# Antibody Fv design against a bacterial FHA domain-containing protein

Target sequence: MAKIILTKGGTVIQEMTLTKERTTIGRRAHNDLVIDNLAISGEHAVIITIYNDSFLEDLNSTNGTQVNGHPVTKHFLQHNDVIQMARYKLLYQVDTDEEIKDNRPKMFPVPRPDATITVLDGPSAGKEMLLTKVLTTIGRPGIQVAIVTRRPHGYELTHVEGQTYTRVNDTPLSAGARALKDDDVIDIAGTLMRFSWKSA

Starting Fv, numbered sequentially along each chain: VH: EVQLQQSGPELVKPGASVKMSCKASGYKFIFADIHWVKQKPGQGLEWIGFIFPLYGLTKYNEKFKGKATLTSDKSSSTAYMELSSLTSKDSAVYYCARSIPLEYMIAYWGQGTTLTVSS VL: DVLMTQTPLSLPVSLGDQASISCRSSQSLSRSGVPTQLEWYLQKPGQSPKLLIYKVSNRFSGVPDRFSGSGSGTDFTLKISRVEAEDLGVYYCFQSTYSPFTFGGGTKLEIK

Predicted complex (target, then binder):
Amino acid sequence: MAKIILTKGGTVIQEMTLTKERTTIGRRAHNDLVIDNLAISGEHAVIITIYNDSFLEDLNSTNGTQVNGHPVTKHFLQHNDVIQMARYKLLYQVDTDEEIKDNRPKMFPVPRPDATITVLDGPSAGKEMLLTKVLTTIGRPGIQVAIVTRRPHGYELTHVEGQTYTRVNDTPLSAGARALKDDDVIDIAGTLMRFSWKSA
Amino acid sequence: EVQLQQSGPELVKPGASVKMSCKASGYKFIFADIHWVKQKPGQGLEWIGFIFPLYGLTKYNEKFKGKATLTSDKSSSTAYMELSSLTSKDSAVYYCARSIPLEYMIAYWGQGTTLTVSS
Amino acid sequence: DVLMTQTPLSLPVSLGDQASISCRSSQSLSRSGVPTQLEWYLQKPGQSPKLLIYKVSNRFSGVPDRFSGSGSGTDFTLKISRVEAEDLGVYYCFQSTYSPFTFGGGTKLEIK
Repeated sequence: MAKIILTKGGTVIQEMTLTKERTTIGRRAHNDLVIDNLAISGEHAVIITIYNDSFLEDLNSTNGTQVNGHPVTKHFLQHNDVIQMARYKLLYQVDTDEEIKDNRPKMFPVPRPDATITVLDGPSAGKEMLLTKVLTTIGRPGIQVAIVTRRPHGYELTHVEGQTYTRVNDTPLSAGARALKDDDVIDIAGTLMRFSWKSA
Repeated sequence: EVQLQQSGPELVKPGASVKMSCKASGYKFIFADIHWVKQKPGQGLEWIGFIFPLYGLTKYNEKFKGKATLTSDKSSSTAYMELSSLTSKDSAVYYCARSIPLEYMIAYWGQGTTLTVSS
Repeated sequence: DVLMTQTPLSLPVSLGDQASISCRSSQSLSRSGVPTQLEWYLQKPGQSPKLLIYKVSNRFSGVPDRFSGSGSGTDFTLKISRVEAEDLGVYYCFQSTYSPFTFGGGTKLEIK
């Protein structure tokens, strides 16, 4: 689990654990990290967490965003990177092995449950995967790969690579994303998988 | 059939800059990193950095910061590397290479672009 | 930086021999919650590298089953059960667990 530590002039103002896939930073109150200063744009930057990594994107801010003294538009964050916006600094830190112990921080439940992919055949039949991330890969590199994207009101599947398109309910995907419905069967890289998701 | 087609050989003078291209096909360009790798004649492989086109994010080997600049164009599925302030030490074959989608591991390689820097 | 040390530097073989190539990292490539990102490539003369093994032990599509990878922590091995002429070239290991990502120095597999 990663965190950011907001400072101004060396004084710590706020610390925030990055628990969301998108963490917004800006002057306006709806941001996840609010910096109430006119030198900060209303929508200044966003930190996007994919896998175990975080990406920083500047949202066309008036005064820009720097990482370790260099202007950036989009930047892959590393442990101890210093993000600077005007006179404010954010120290990005990746937690050590301490967060893996049984006393992990509590997380409030998401109002909508995570969907599940269940393997239906082959050596891994019966295995389940919770779809907790914005982007989740399925398939086999070099054969067929697809990505499941979590949206506010559903999940969608996009074919990424393979000589033939990934199939859903025995119908090949198109070049675009396809909304996944409860009990859809995905056929990818010689394996059948069931998507399961109930509206809350 | 994933393919990475690199631009042709370059012969340039010291002090110049060069921008080489890597056109990707056979997959959704935005979901995989494009790495750049240097190989001097008869020598091993050296990682320069990557670009992740979905977010336009770059990561550089510190050795190449200030030397290499990585960009991409989503609409043409093309990645670019610009090398500046060239010296004879920059003479090498430069590969672009695609990761496994949403991972760092390199899976597919372009054919390489030969750069010769000579006076 | 993580140093990747390959041994041997040169491996002369006869066709049909078993070959074994070692790759050692200067620090553990085990990262909690992340599969170890250690790959093997073959570069034939005049060609670009080609992926053989990813994540320590997984054969990439189209790679013959005579290739196998193993290891953990700091020690990794590529084995070829019966060397064929098409297997000759330079083998590289690669880690993408820690930045900067680094290659081993290479092992040349060649005929005695």

All complexes described here are computer models, and the binding outcomes drawn from them are predictions, not measurements.

## Heavy CDR-H1 and CDR-H2

The first candidate carries heavy K59P, in CDR-H2, and is predicted to be strongly deleterious. Heavy Lys59 only grazes target Phe76, yet the mutant yields no reliable complex. Proline restricts the backbone and removes its amide hydrogen, so the cause may be a distorted loop.

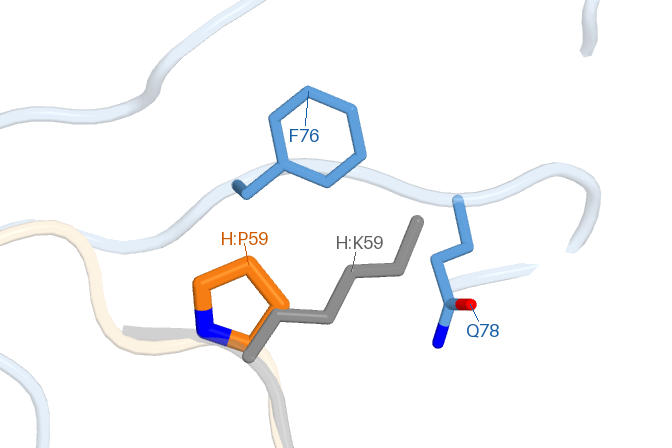
Heavy K59P overlaid on the earlier pose near target Phe76 and Gln78, with the old side chain gray, the new one orange and target residues blue. Only one of the repeated predictions is pictured each time, with dashes for its possible hydrogen bonds; the discussion ignores those that don't recur across predictions.

Heavy Y27F, in CDR-H1, is predicted to be deleterious. Tyrosine rests against target Glu161, whereas phenylalanine only brushes it and Val160. Heavy Phe31 gains target Thr158, but heavy Tyr55 loses target Ile50. The hydroxyl may help seat the ring beside the acidic side chain.

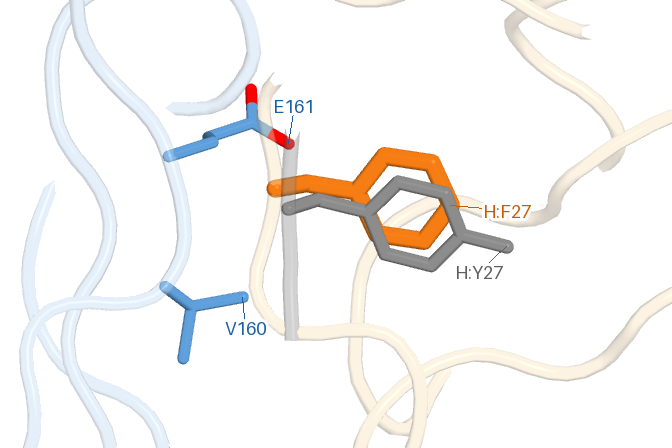
Heavy Y27F beside target Val160 and Glu161.

Combining heavy F31K, L57F and Y104G is predicted to be highly deleterious. Originally, heavy Phe31 covers target Ile147 and Val160, heavy Leu57 meets target Phe55, and heavy Tyr104 has no stable partner. The mutant cannot be placed with confidence. A charge on that hydrophobic patch is plausibly costly, but the mutations' effects cannot be separated.

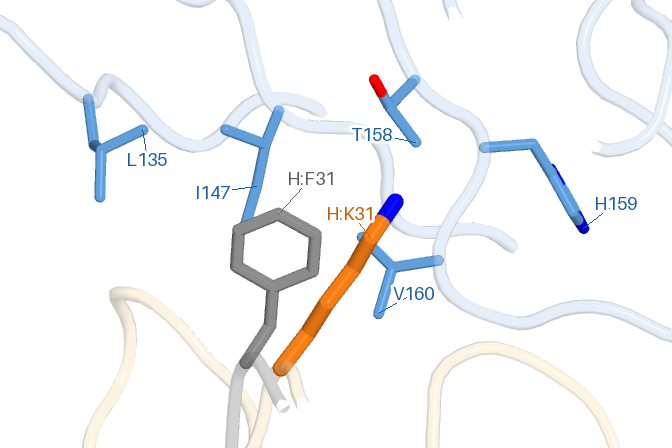
Heavy F31K overlaid on the earlier pose near target Leu135, Ile147, Thr158, His159 and Val160.

For heavy K28S, the prediction is again strongly deleterious. In CDR-H1, heavy Lys28 lies along target Thr158 and Val160, pairs backbone to backbone with Val160, and hydrogen-bonds to the Ala175 backbone. With serine, no dependable pose emerges, perhaps because it is too small to support the pairing through packing.

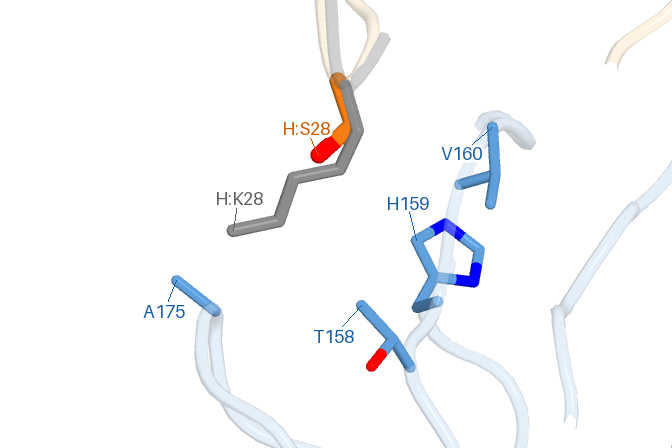
Heavy K28S overlaid on the earlier pose near target Thr158, His159, Val160 and Ala175.

## The target surface around Ile147 and Val160

Heavy P101V, in CDR-H3, is predicted to be beneficial. Valine keeps proline's contacts with target Val145 and Val160 and also reaches Ile147, so its branched side chain probably fits these hydrophobic strands more fully. This candidate becomes the best design so far.

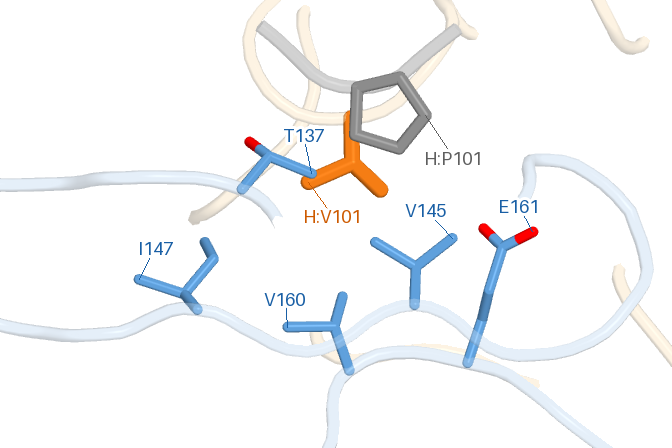
Heavy P101V among target Thr137, Val145, Ile147, Val160 and Glu161.

The next candidate adds heavy F31Y, also predicted to be beneficial. The CDR-H1 ring stays on target Ile147 and Val160 but leaves Leu135. The binder shifts, bringing heavy Val2 against target Glu161, and heavy Asp33 and Tyr104 against target Tyr51. The gain may come from this repositioning, since the new hydroxyl has no evident partner. Heavy F31Y is carried forward alongside P101V.

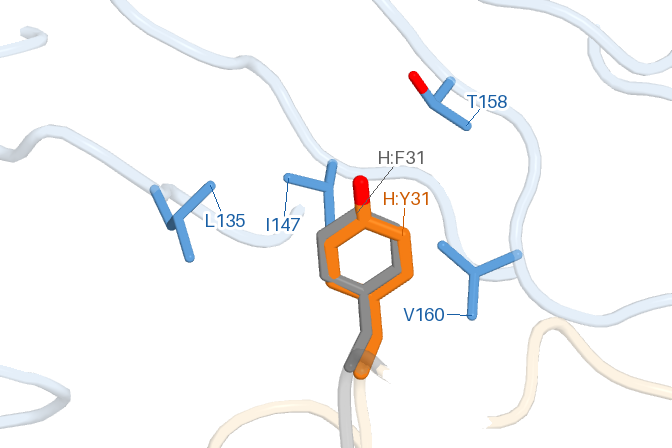
Heavy F31Y near target Leu135, Ile147, Thr158 and Val160.

## Light CDR-L3 and the heavy-chain loops

Light S99F is predicted to be deleterious. In CDR-L3, serine has no lasting target contact, while the phenylalanine meets target Asn60 through packing and a backbone hydrogen bond. The pose moves: heavy Asp33 trades target Tyr51 for a salt bridge with Lys74, and heavy Tyr55 gains target Phe55 and Phe76. However, heavy Val2 loses target Glu161 and heavy Phe52 loses target Ile50. The bulky ring seems to favor a poorer overall fit.

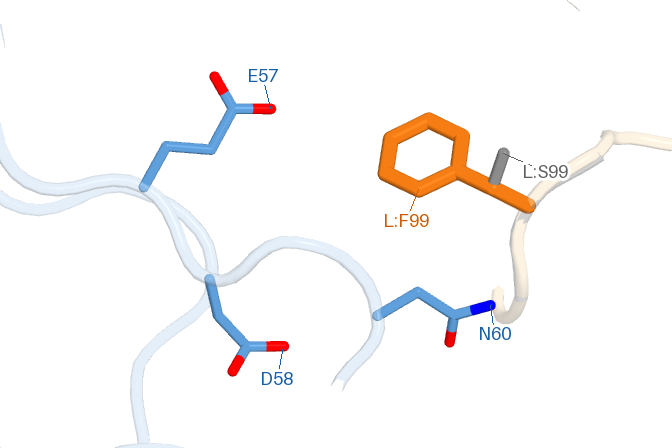
Light S99F near target Glu57, Asp58 and Asn60, with the old binder overlaid on the new pose.

Heavy K28I comes out neutral in the prediction and is not kept at this stage. Isoleucine retains the packing and backbone pairing with target Val160 but gives up Thr158 and Ala175. Elsewhere, heavy Tyr104 packing and a light Arg31 salt bridge, both with target Asp53, disappear. Together with the serine result, this suggests that position 28 needs nonpolar bulk more than charge.

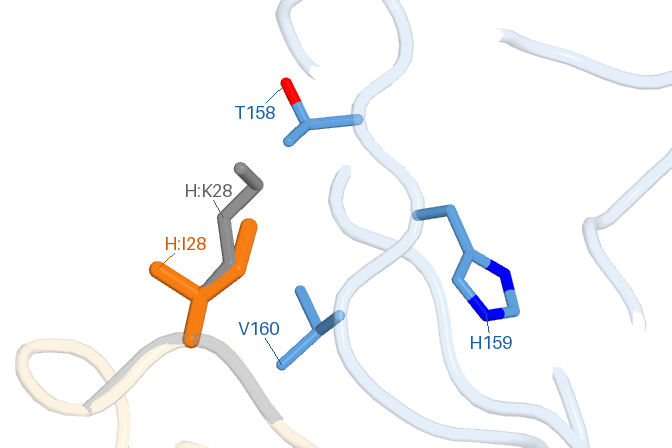
Heavy K28I beside target Thr158, His159 and Val160, with the old binder overlaid on the new pose.

A candidate with heavy Y31L, F52E and Y104R is predicted to be severely deleterious. Leucine keeps target Val160 but not Ile147. Glutamate in CDR-H2 loses phenylalanine's contact with target Ile50, and arginine in CDR-H3 loses tyrosine's contacts with target Tyr51 and Asp53. The pose also shifts. Removing these aromatic rings probably costs packing, though no single mutation can be blamed.

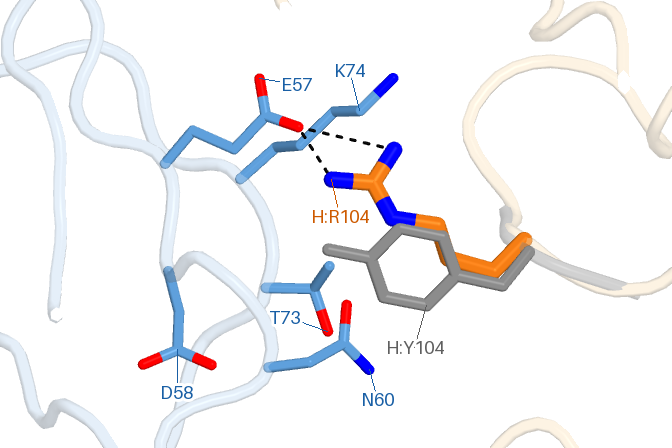
Heavy Y104R near target Glu57, Asp58, Asn60, Thr73 and Lys74, with the old binder overlaid on the new pose.

## Heavy CDR-H3 and its neighbors

Heavy F50D, R98G and Y108Q together are predicted to be strongly deleterious. Beforehand, heavy Arg98 forms a salt bridge with target Glu161 and heavy Tyr108 hydrogen-bonds to it. Afterward, there is no trustworthy pose. Losing those partners is a likely cause, although replacing heavy Phe50, which has no steady target contact, could also disturb the Fv itself.

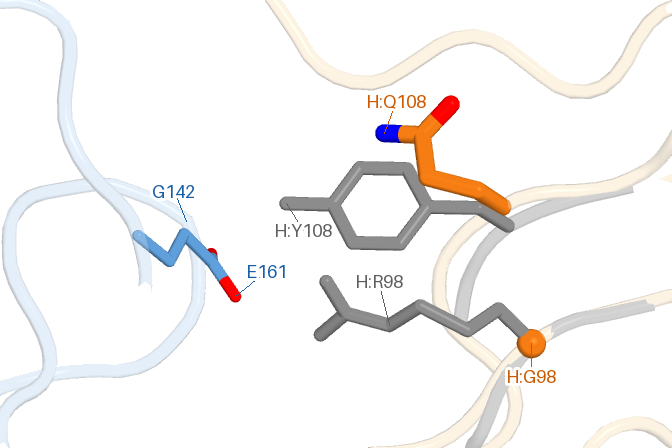
Heavy Y108Q and R98G overlaid on the earlier pose near target Gly142 and Glu161.

With heavy L102Y, the predicted effect is highly deleterious. Leucine nestles among target Tyr51, Leu135, Thr137 and Ile147, whereas tyrosine keeps only Leu135 and Thr137. The binder moves, losing contacts with target Ile50 and Glu161 as well. The ring may be too large and flat for this site.

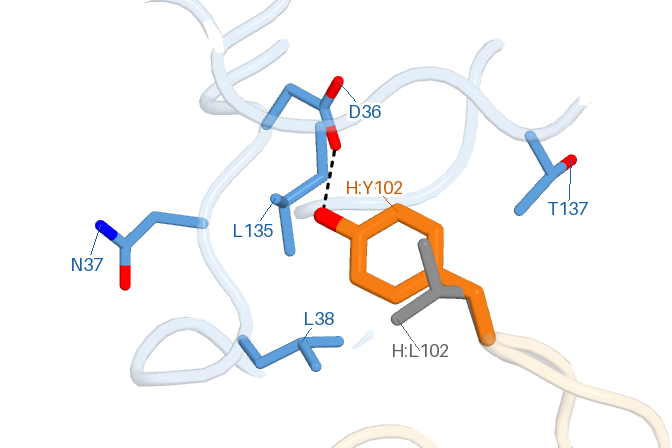
Heavy L102Y near target Asp36, Asn37, Leu38, Leu135 and Thr137, with the old binder overlaid on the new pose.

Heavy L102M is predicted to be deleterious, though less so. Methionine retains only target Leu135, and the pose shifts with similar losses, despite new contacts with target Phe55, Glu57 and Lys74. Both results suggest that leucine's compact, branched shape matters beyond hydrophobicity.

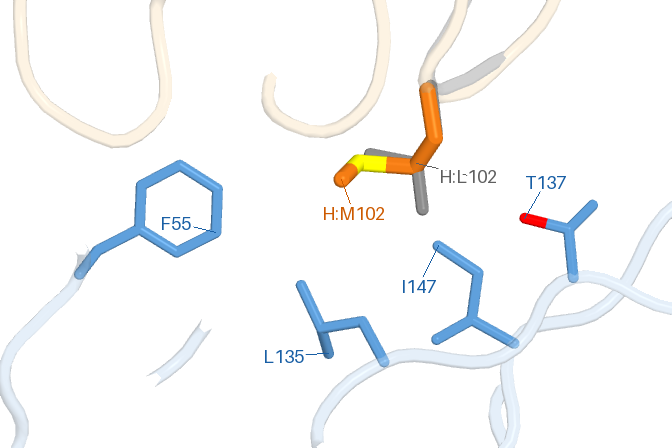
Heavy L102M near target Phe55, Leu135, Thr137 and Ile147, with the old binder overlaid on the new pose.

## CDR-H1 and the light-chain loops

The combination of heavy K28I, heavy D33R and light N58E is predicted to be beneficial. Heavy Ile28 again holds target Val160. Heavy Arg33 replaces aspartate's hydrogen bond and packing at target Tyr51 with a salt bridge to Asp53, which light Arg31 releases. Light position 58, in CDR-L2, has no steady contact before or after. Since K28I alone is predicted to be neutral, the new charge pairing is an appealing explanation, but D33R is never tested separately. All three mutations enter the best design so far.

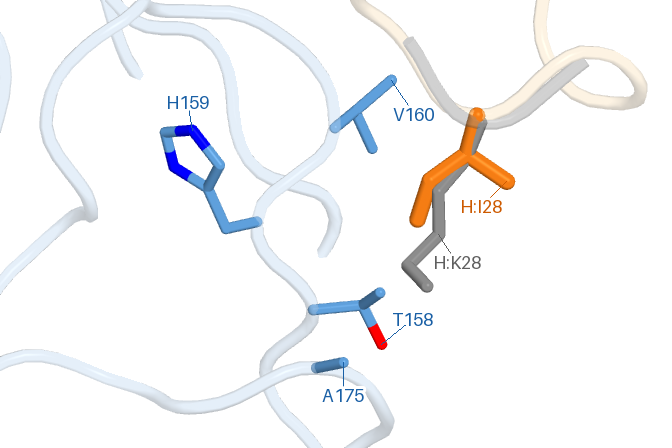
Heavy K28I near target Thr158, His159, Val160 and Ala175.

Adding heavy G26D, light R31V and light Y98L is predicted to be strongly deleterious. Heavy Gly26 skims target Val160, Glu161 and Gly162, and aspartate loses even that. Neither light position engages the target in either form. The contacts do not explain so large an effect, though altered loop shape or repulsion from Glu161 might.

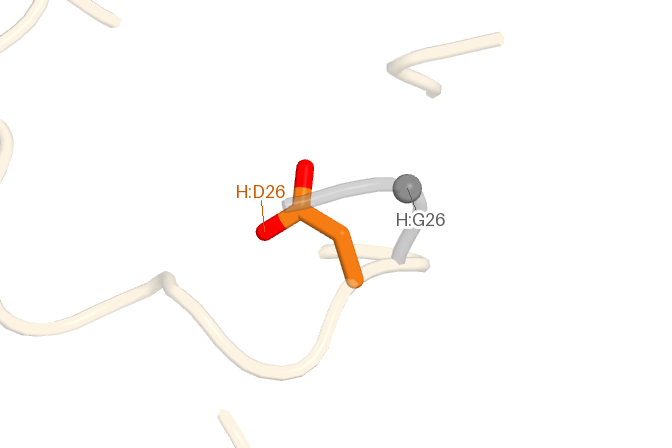
Heavy G26D, with no target residue close enough to be drawn.

Light S99N is predicted to be neutral and is not adopted. Serine's faint contact with target Gln78 disappears and the pose shifts. This peripheral position appears to tolerate a small polar residue better than phenylalanine.

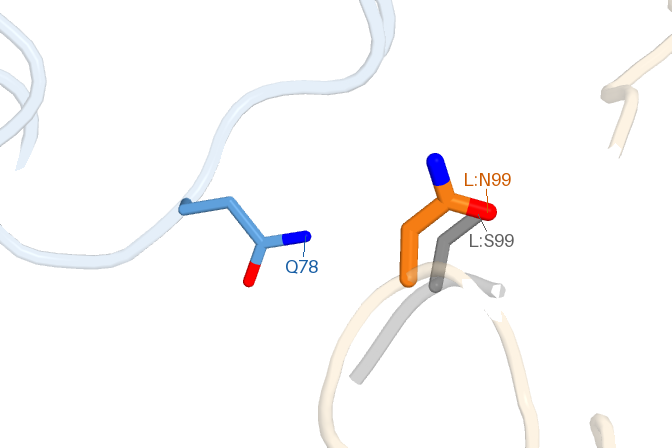
Light S99N near target Gln78.

## The resulting interface

The best design overall carries heavy K28I, F31Y, D33R and P101V with light N58E. It has a confidently modeled interface and is predicted to bind far better than the starting Fv.

Final sequence: VH: EVQLQQSGPELVKPGASVKMSCKASGYIFIYARIHWVKQKPGQGLEWIGFIFPLYGLTKYNEKFKGKATLTSDKSSSTAYMELSSLTSKDSAVYYCARSIVLEYMIAYWGQGTTLTVSS VL: DVLMTQTPLSLPVSLGDQASISCRSSQSLSRSGVPTQLEWYLQKPGQSPKLLIYKVSERFSGVPDRFSGSGSGTDFTLKISRVEAEDLGVYYCFQSTYSPFTFGGGTKLEIK

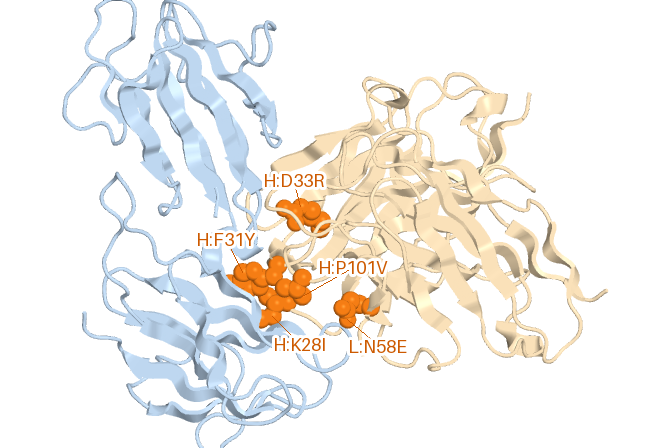
The final complex, with the target pale blue, the binder pale orange and side chains that differ from the start as orange spheres.

## What the predictions favor

The predictions favor hydrophobic coverage of target Leu135, Val145, Ile147 and Val160 by heavy Tyr31, Val101 and Leu102. Heavy position 28 pairs with the Val160 backbone and accepts lysine or isoleucine. Target Glu161 is held by heavy Arg98, Tyr27 and Tyr108, and target Asp53 by heavy Arg33 and Tyr104, suggesting that these acidic sites suit arginine and tyrosine. Heavy Phe52, Tyr55 and Leu57 cover target Ile50 and Phe55, while heavy Ile100 and light Phe60 meet target Pro141, although these positions are not tested individually.

The models disfavor proline at heavy 59, serine at heavy 28, phenylalanine at heavy 27 or light 99, and tyrosine or methionine at heavy 102. They also argue against stripping several aromatic or charged anchors at once, or accepting new peripheral contacts at the expense of the central fit.